# Mutating a nanobody against an ArsR family regulator

The target is an ArsR family transcriptional regulator from Bacteroidota.

Target sequence: MNKHYASRFEEKPCLKSSSDIFRALAHPLRLRICAIIDEKNPACVQEIYDALRIEQSVASQHLRILRQANLVHTRRSGKFVYYLLDYAKLKRAEQIAGLFAGYVS

Starting nanobody, numbered sequentially along the chain: QVQLQESGGGLVQPGGSLRLSCAASGSGVTILLMGWYRQVPGKERELVATIFRRGATIFADSARGRFTISRGNAKNTVYLQMNNLKPEDTAVYYCWSLSDSDVDSYTWGQGTQVTVSS

A model of the two together, with the target as the first chain:
Amino acid sequence: MNKHYASRFEEKPCLKSSSDIFRALAHPLRLRICAIIDEKNPACVQEIYDALRIEQSVASQHLRILRQANLVHTRRSGKFVYYLLDYAKLKRAEQIAGLFAGYVS
Amino acid sequence: QVQLQESGGGLVQPGGSLRLSCAASGSGVTILLMGWYRQVPGKERELVATIFRRGATIFADSARGRFTISRGNAKNTVYLQMNNLKPEDTAVYYCWSLSDSDVDSYTWGQGTQVTVSS
């Protein structure tokens, strides 16, 4: 096999994106954050750290990780910033996982 | 208080399928997350799949593509359809949930045994 072609297919970041999303959500605290955002739809940072009884800085750190994974995004409403789950991103990751396992076979 | 009842485990041959069910009971609460962990004796529990209240799903790498998860919010039920089962899927499968009345702890079921053996 041509080393050049194999490198192109094996190292493409988009082929690994669903795994990165699952790793971002495997942390117990980040999963709880997402559950609160899903329930409130949307949620401000105070609702998140109050519900979890953690410091604002801890909540903000985990929210930044979730934003970097494109699992949450922000919307400004009045003077508050709200977090929303990216449901399309979550649904797409689940569909990719289904196809990867050869469900069609 | 939320209580979880699993069912659907059993013995199956490699390549077979099983469907696990879990019903959450408890009045006056919203179940935010439902899902499944599994545990092989001597090892820590590992995530299998999670489903959000609004239907989005997450699968562990080991379950991705072979298992599906669904949820009925009216009855607070979650289902795990497991296809193409392999001996390494042998474990106790635990239903788990997160409710809005206690967001800092999960509720766990008693577990149901799944055994994949010829």

Every structure here is a computed model of the two proteins together, so the binding outcomes are predictions rather than measurements.

## Around the three binding loops

What does F59Y do to a binder CDR2 residue that rests against the target's E94? The mutation is predicted to be neutral, so the starting design remains the parent, the best design so far on which each round builds. The tyrosine finds no steady partner and the binder shifts, gaining contact with target A35 while losing some with F22 and L31.

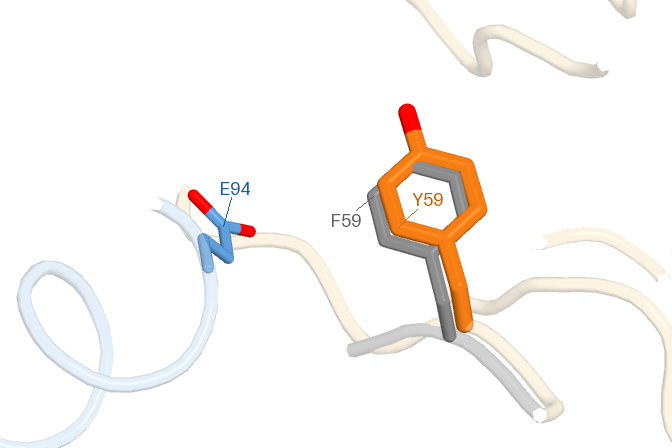
F59Y beside target E94, with the old side chain in gray, the new one in orange and the target's residues in blue. The close-ups each come from a single predicted structure, whose polar contacts are dashed; a bond that most other predictions lack is treated as absent in the text.

How do L33G, T50R and D104A fare together? Binder L33 lies against target L31 and A35, T50 has no steady partner, and D104 only grazes target R32 and R53. Predicted binding is far weaker, and the parent stays. The variant has no reliable pose. Losing the leucine's nonpolar surface may matter, but this round cannot separate the mutations.

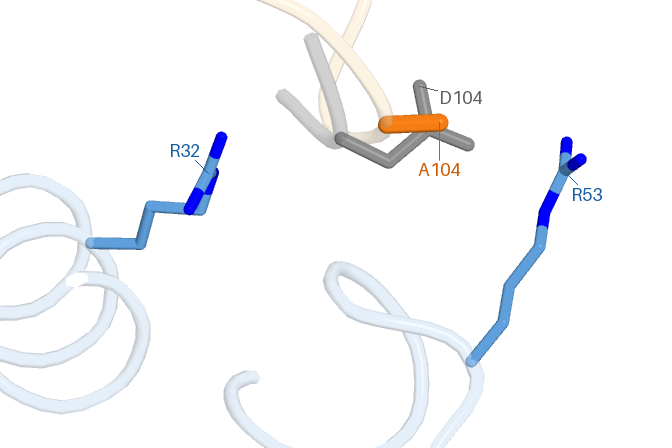
D104A near target R32 and R53, with the variant laid onto the parent's pose.

What about L32G, F52L and R54W? In the parent, L32 touches target E39, F52 covers target C34, A35, D38 and L85, and R54 rests on target D38 and hydrogen-bonds to its backbone. The predicted effect is strongly negative, and the trio is dropped. With no convincing placement on the target, there are no new contacts to point to a cause.

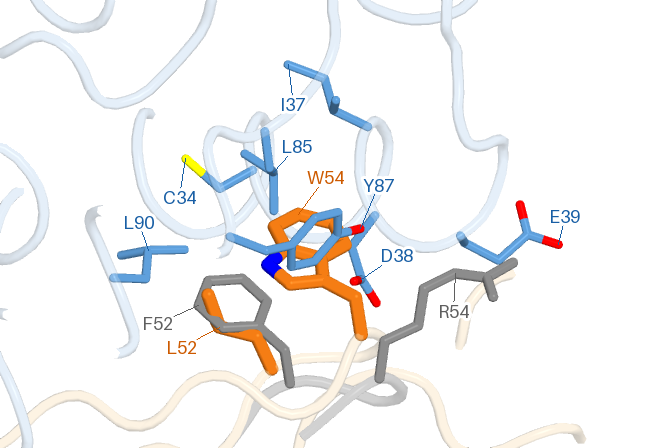
R54W and F52L laid onto the parent's pose, near target residues including C34, D38, E39 and Y87.

Does V103A matter in CDR3, where the valine's backbone hydrogen-bonds to target R32? It is predicted to be harmless, though with no gain it is not kept. The alanine makes no steady contact, and binder L47 replaces R64 against target F22. The valine seems to contribute little in this pose.

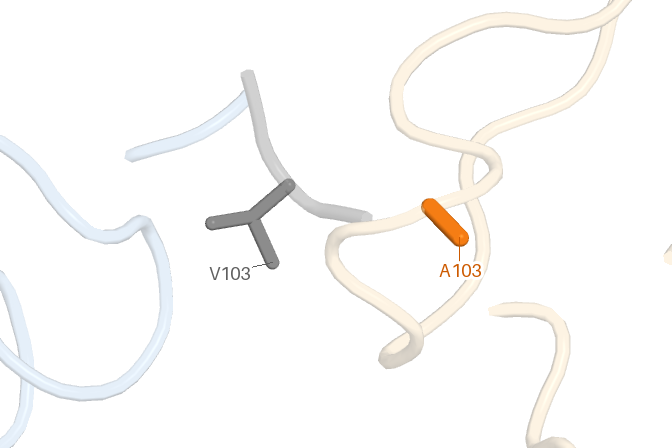
V103A, with the parent laid onto the new pose and no target residue close enough to draw.

## The helix face around target A35

What happens with F52I, at the binder ring that covers target C34, A35, D38 and L85? The variant is predicted to bind far worse and is discarded. No dependable pose emerges. Isoleucine is nonpolar too, but it branches right beside the backbone, which may fit poorly against this helix.

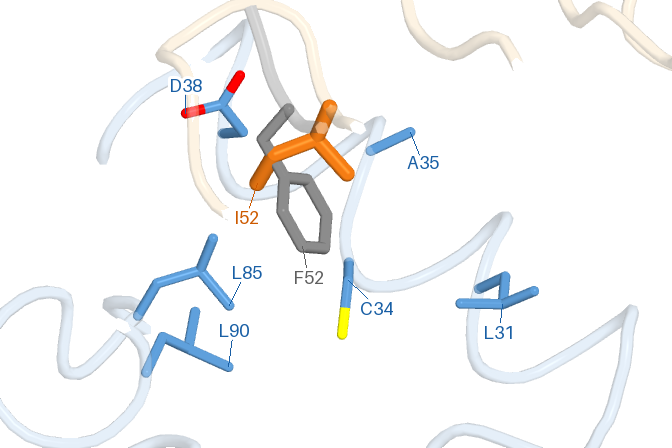
F52I among target L31, C34, A35, D38, L85 and L90.

And F52L, replacing the same ring on the same patch? The predicted effect is neutral, so the parent keeps F52. Leucine still reaches target A35 and D38, while binder L47 and A60 take over from R64 at target F22. Since leucine and isoleucine are isomers, shape appears to matter here more than aromaticity. F52L alone also fails to explain the result of the earlier trio that contained it.

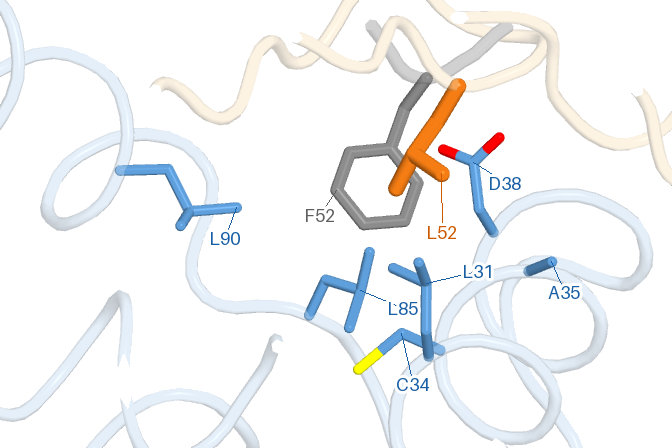
F52L among target L31, C34, A35, D38, L85 and L90.

What comes of L98Y, at a CDR3 leucine that leans on target R32? It is predicted to be beneficial, and this variant becomes the parent. The tyrosine also leans on R32, but the pose shifts, with binder R64 leaving target F22 and V103 losing its backbone hydrogen bond. The contacts alone do not explain the gain, although an aromatic ring may offer a better surface for arginine's flat, positively charged tip.

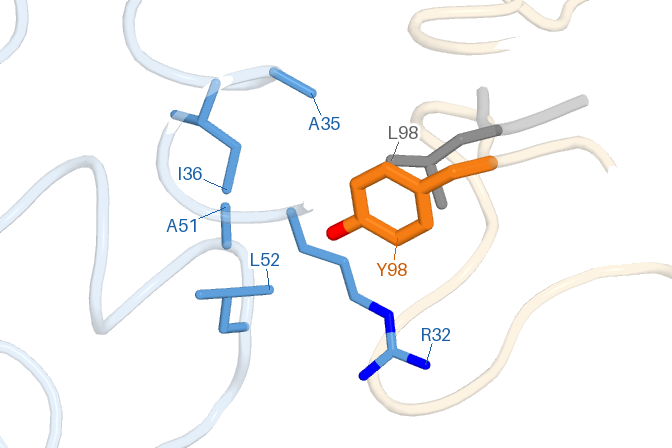
L98Y with target R32, A35, I36, A51 and L52.

How does the same substitution play out in CDR1, as L33Y, where the leucine sits on target L31 and A35? Here it is predicted to be strongly deleterious, and L33 stays. The model cannot place the variant with confidence. A plausible reading is that this nonpolar spot suits leucine and has no room for a longer, rigid ring with a polar end.

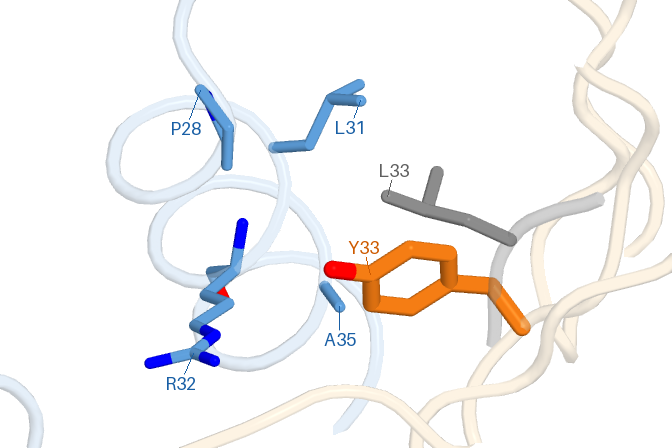
L33Y with target P28, L31, R32 and A35.

What if CDR3 takes Y98D, V103L and S105A at once? Y98 lies against target R32, V103 now touches target L52 and R53, and S105 just brushes target R32. Predicted binding is much weaker, leaving the parent unchanged. There is no trustworthy pose to inspect. Removing the ring may contribute, but all we can say is that offering the arginine an opposite charge is not enough in this combination.

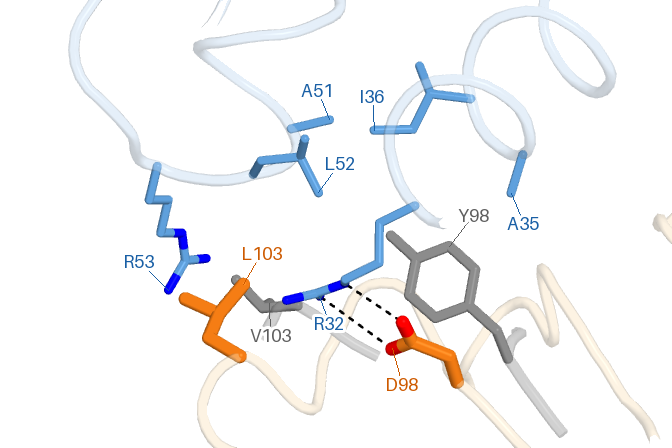
V103L and Y98D with target R32, A35, I36, A51, L52 and R53.

Does L32V change anything at the binder leucine next to target E39? The predicted effect is large and negative, so L32 is retained. The variant has no well-defined pose. Valine is shorter and branches closer to the backbone, so it may fall short of the target or alter the shape of CDR1.

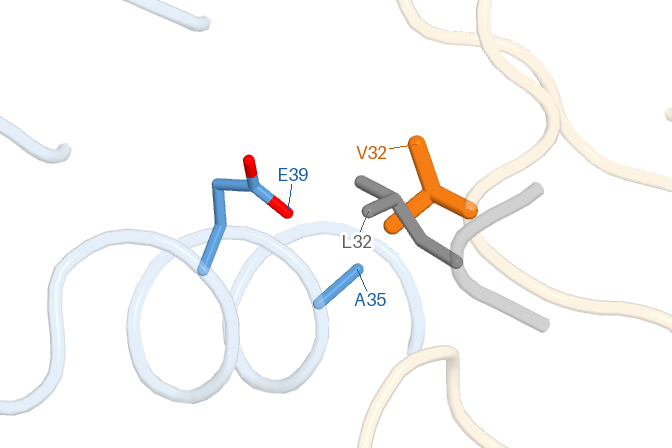
L32V beside target A35 and E39.

How does F52Q fare, with the binder's phenylalanine now spanning target L31, C34, A35 and D38? It is predicted to be very harmful and is set aside. Again, no reliable complex forms in the model. A polar amide is probably costly to bury on this largely nonpolar patch. With the isoleucine and leucine results, this suggests that position 52 needs both hydrophobicity and a suitable shape.

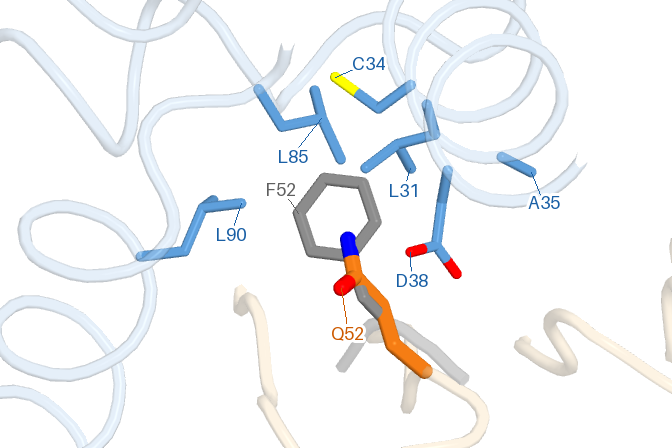
F52Q among target L31, C34, A35, D38, L85 and L90.

## The polar contacts near target R32 and D38

What does D104Q do, at a CDR3 aspartate whose backbone now hydrogen-bonds to target R32? The variant is predicted to bind better and becomes the parent, carrying L98Y along. The pose shifts, the bond to R32 survives, and the glutamine adds a hydrogen bond to the backbone of target L52. Its longer reach and its ability to donate a hydrogen bond, which charged aspartate lacks, probably account for the gain.

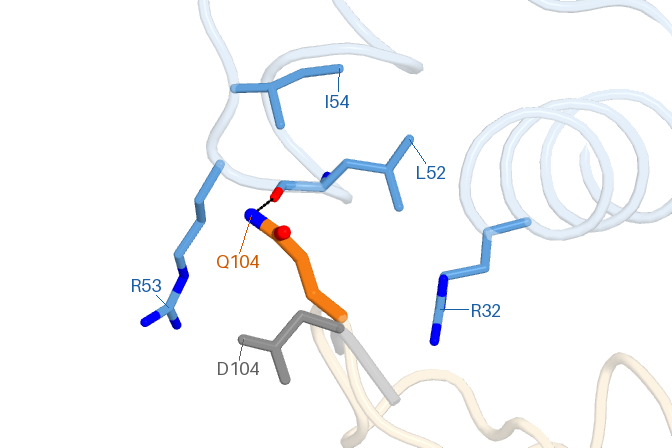
D104Q with target R32, L52, R53 and I54.

What is the effect of R54I? In this parent, the binder's arginine hydrogen-bonds to the backbone of target D38 and E39, bonds to D38 through its own backbone, and rests against D38 and N41. Predicted binding is far weaker, so R54 stays. The isoleucine touches only target Y87, and its binder neighbors suffer too: F52 loses target A35, R53 its bond to target D38, and A56 its contact with Y87. The arginine appears to anchor this stretch of CDR2.

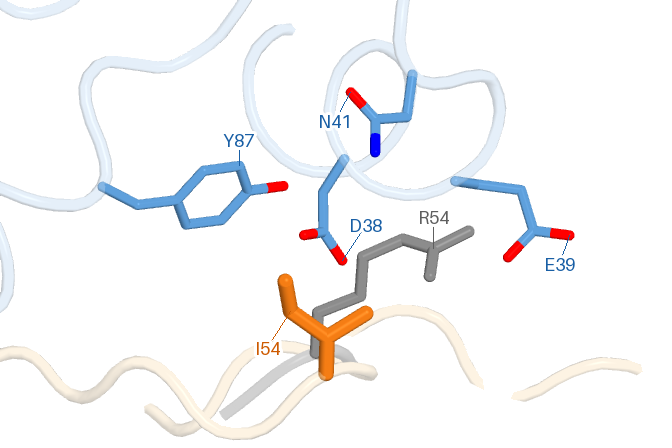
R54I with target D38, E39, N41 and Y87.

What happens on reverting with Y98L, now that the binder's tyrosine touches both target R32 and A35? The predicted effect is negative, and Y98 is kept. Leucine reaches only R32, while binder R64 lets go of target S18 and V103 of target R53. Tyrosine has now been favored over leucine in two backgrounds, perhaps because its broader surface helps seat the binder.

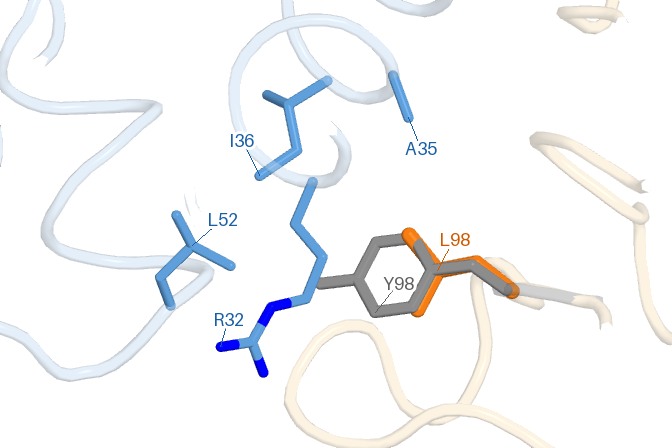
Y98L with target R32, A35, I36 and L52.

How about R54Y, replacing the arginine that bonds to target D38 and E39 and touches N41? This variant is predicted to bind much worse and is not carried forward. The tyrosine lies against D38 but makes none of those hydrogen bonds, and binder A56 loses target Y87. As with isoleucine, bulk seems a poor substitute for a flexible side chain rich in hydrogen-bond donors.

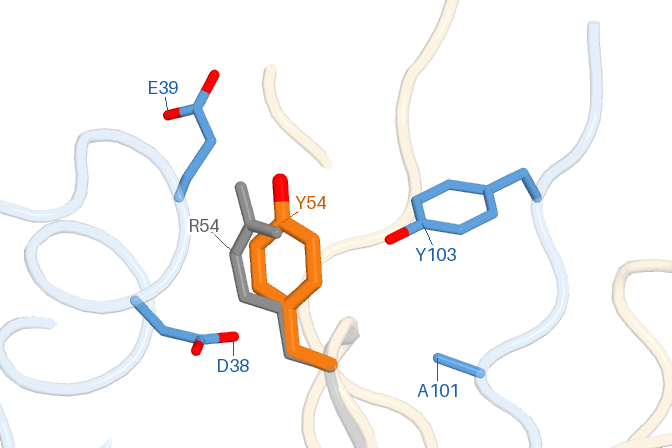
R54Y with target D38, E39, A101 and Y103, with the parent laid onto the new pose.

Does R53H matter next door, where the binder's arginine hydrogen-bonds to target D38 through its backbone? It is predicted to be neutral, and the parent stands. Histidine keeps that bond and adds contact with target E39, while binder R64 loses its hydrogen bond to target S18. The tolerance likely arises because either residue supplies the same backbone.

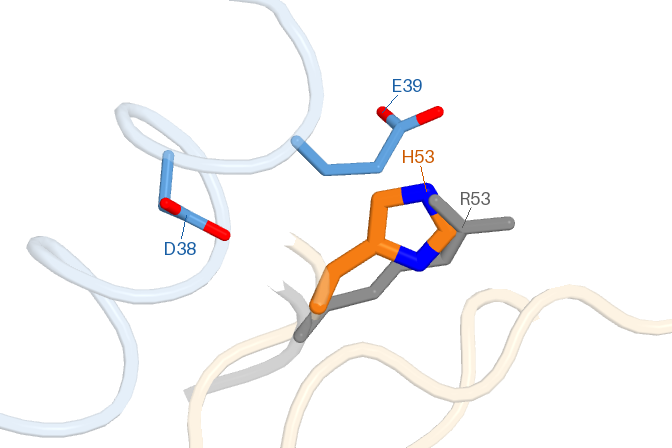
R53H beside target D38 and E39.

## The patches around target Y87 and P28

What do A56I, D100N and Y106F do together? Binder A56 touches target Y87, D100 has no steady partner, and Y106 lies against target R32. The combination is predicted to be helpful and becomes the parent. I56 spreads across target Y87, L90 and K91, F106 reaches target P28 as well as R32, and N100 remains without a partner. Added nonpolar contact may help, as may removing a negative charge that sat near target E39 in the starting design, but no mutation can be credited alone.

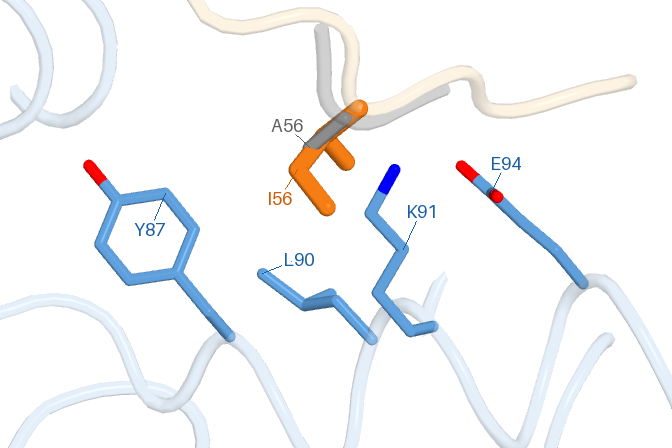
A56I with target Y87, L90, K91 and E94.

And I56W, at the binder isoleucine that covers target Y87, L90 and K91? Predicted binding is weaker, so I56 stays. The tryptophan keeps Y87 and L90, loses K91, reaches target L25 and L85, and hydrogen-bonds to target D38. These wider contacts do not explain the decline, though fitting so large a ring may strain its surroundings.

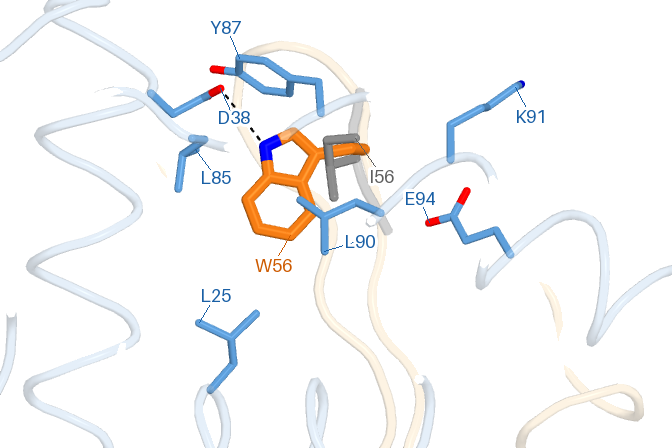
I56W with target L25, D38, L85, Y87, L90, K91 and E94.

## The interface as a whole

The best design carries A56I, L98Y, D100N, D104Q and Y106F. It is predicted to bind far better than the starting nanobody, with a confidently modeled interface.

Final sequence: QVQLQESGGGLVQPGGSLRLSCAASGSGVTILLMGWYRQVPGKERELVATIFRRGITIFADSARGRFTISRGNAKNTVYLQMNNLKPEDTAVYYCWSYSNSDVQSFTWGQGTQVTVSS

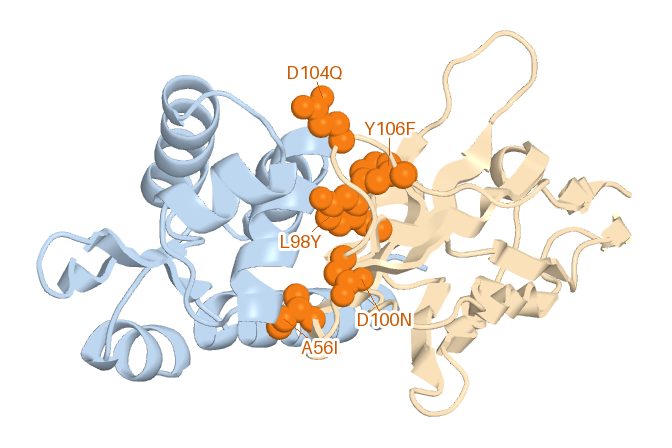
The whole final complex, with the target in pale blue, the binder in pale orange and side chains that differ from the start as orange spheres.

Along the target helix from L31 to E39, the predictions favor nonpolar side chains of particular shapes: leucine at binder positions 32 and 33, and phenylalanine or leucine at 52. At the helix's end they favor arginine at 54, hydrogen-bonding to the backbone of target D38 and E39. Binder position 53 bonds through its own backbone and also accepts histidine.

In CDR3, they favor tyrosine at 98 against target R32 and A35, and glutamine at 104 reaching the backbone of target L52 and R53. Isoleucine at 56, asparagine at 100 and phenylalanine at 106 are favored as a set. In the final model, binder L47, I58 and A60 also surround target F22, though no round mutates them.

The predictions argue against valine at binder position 32, tyrosine at 33, isoleucine or glutamine at 52, isoleucine or tyrosine at 54, and tryptophan at 56. Overall, they favor side chains that fit the local surface and keep the hydrogen bonds to the target's backbone, and they give no reliable reward for size alone.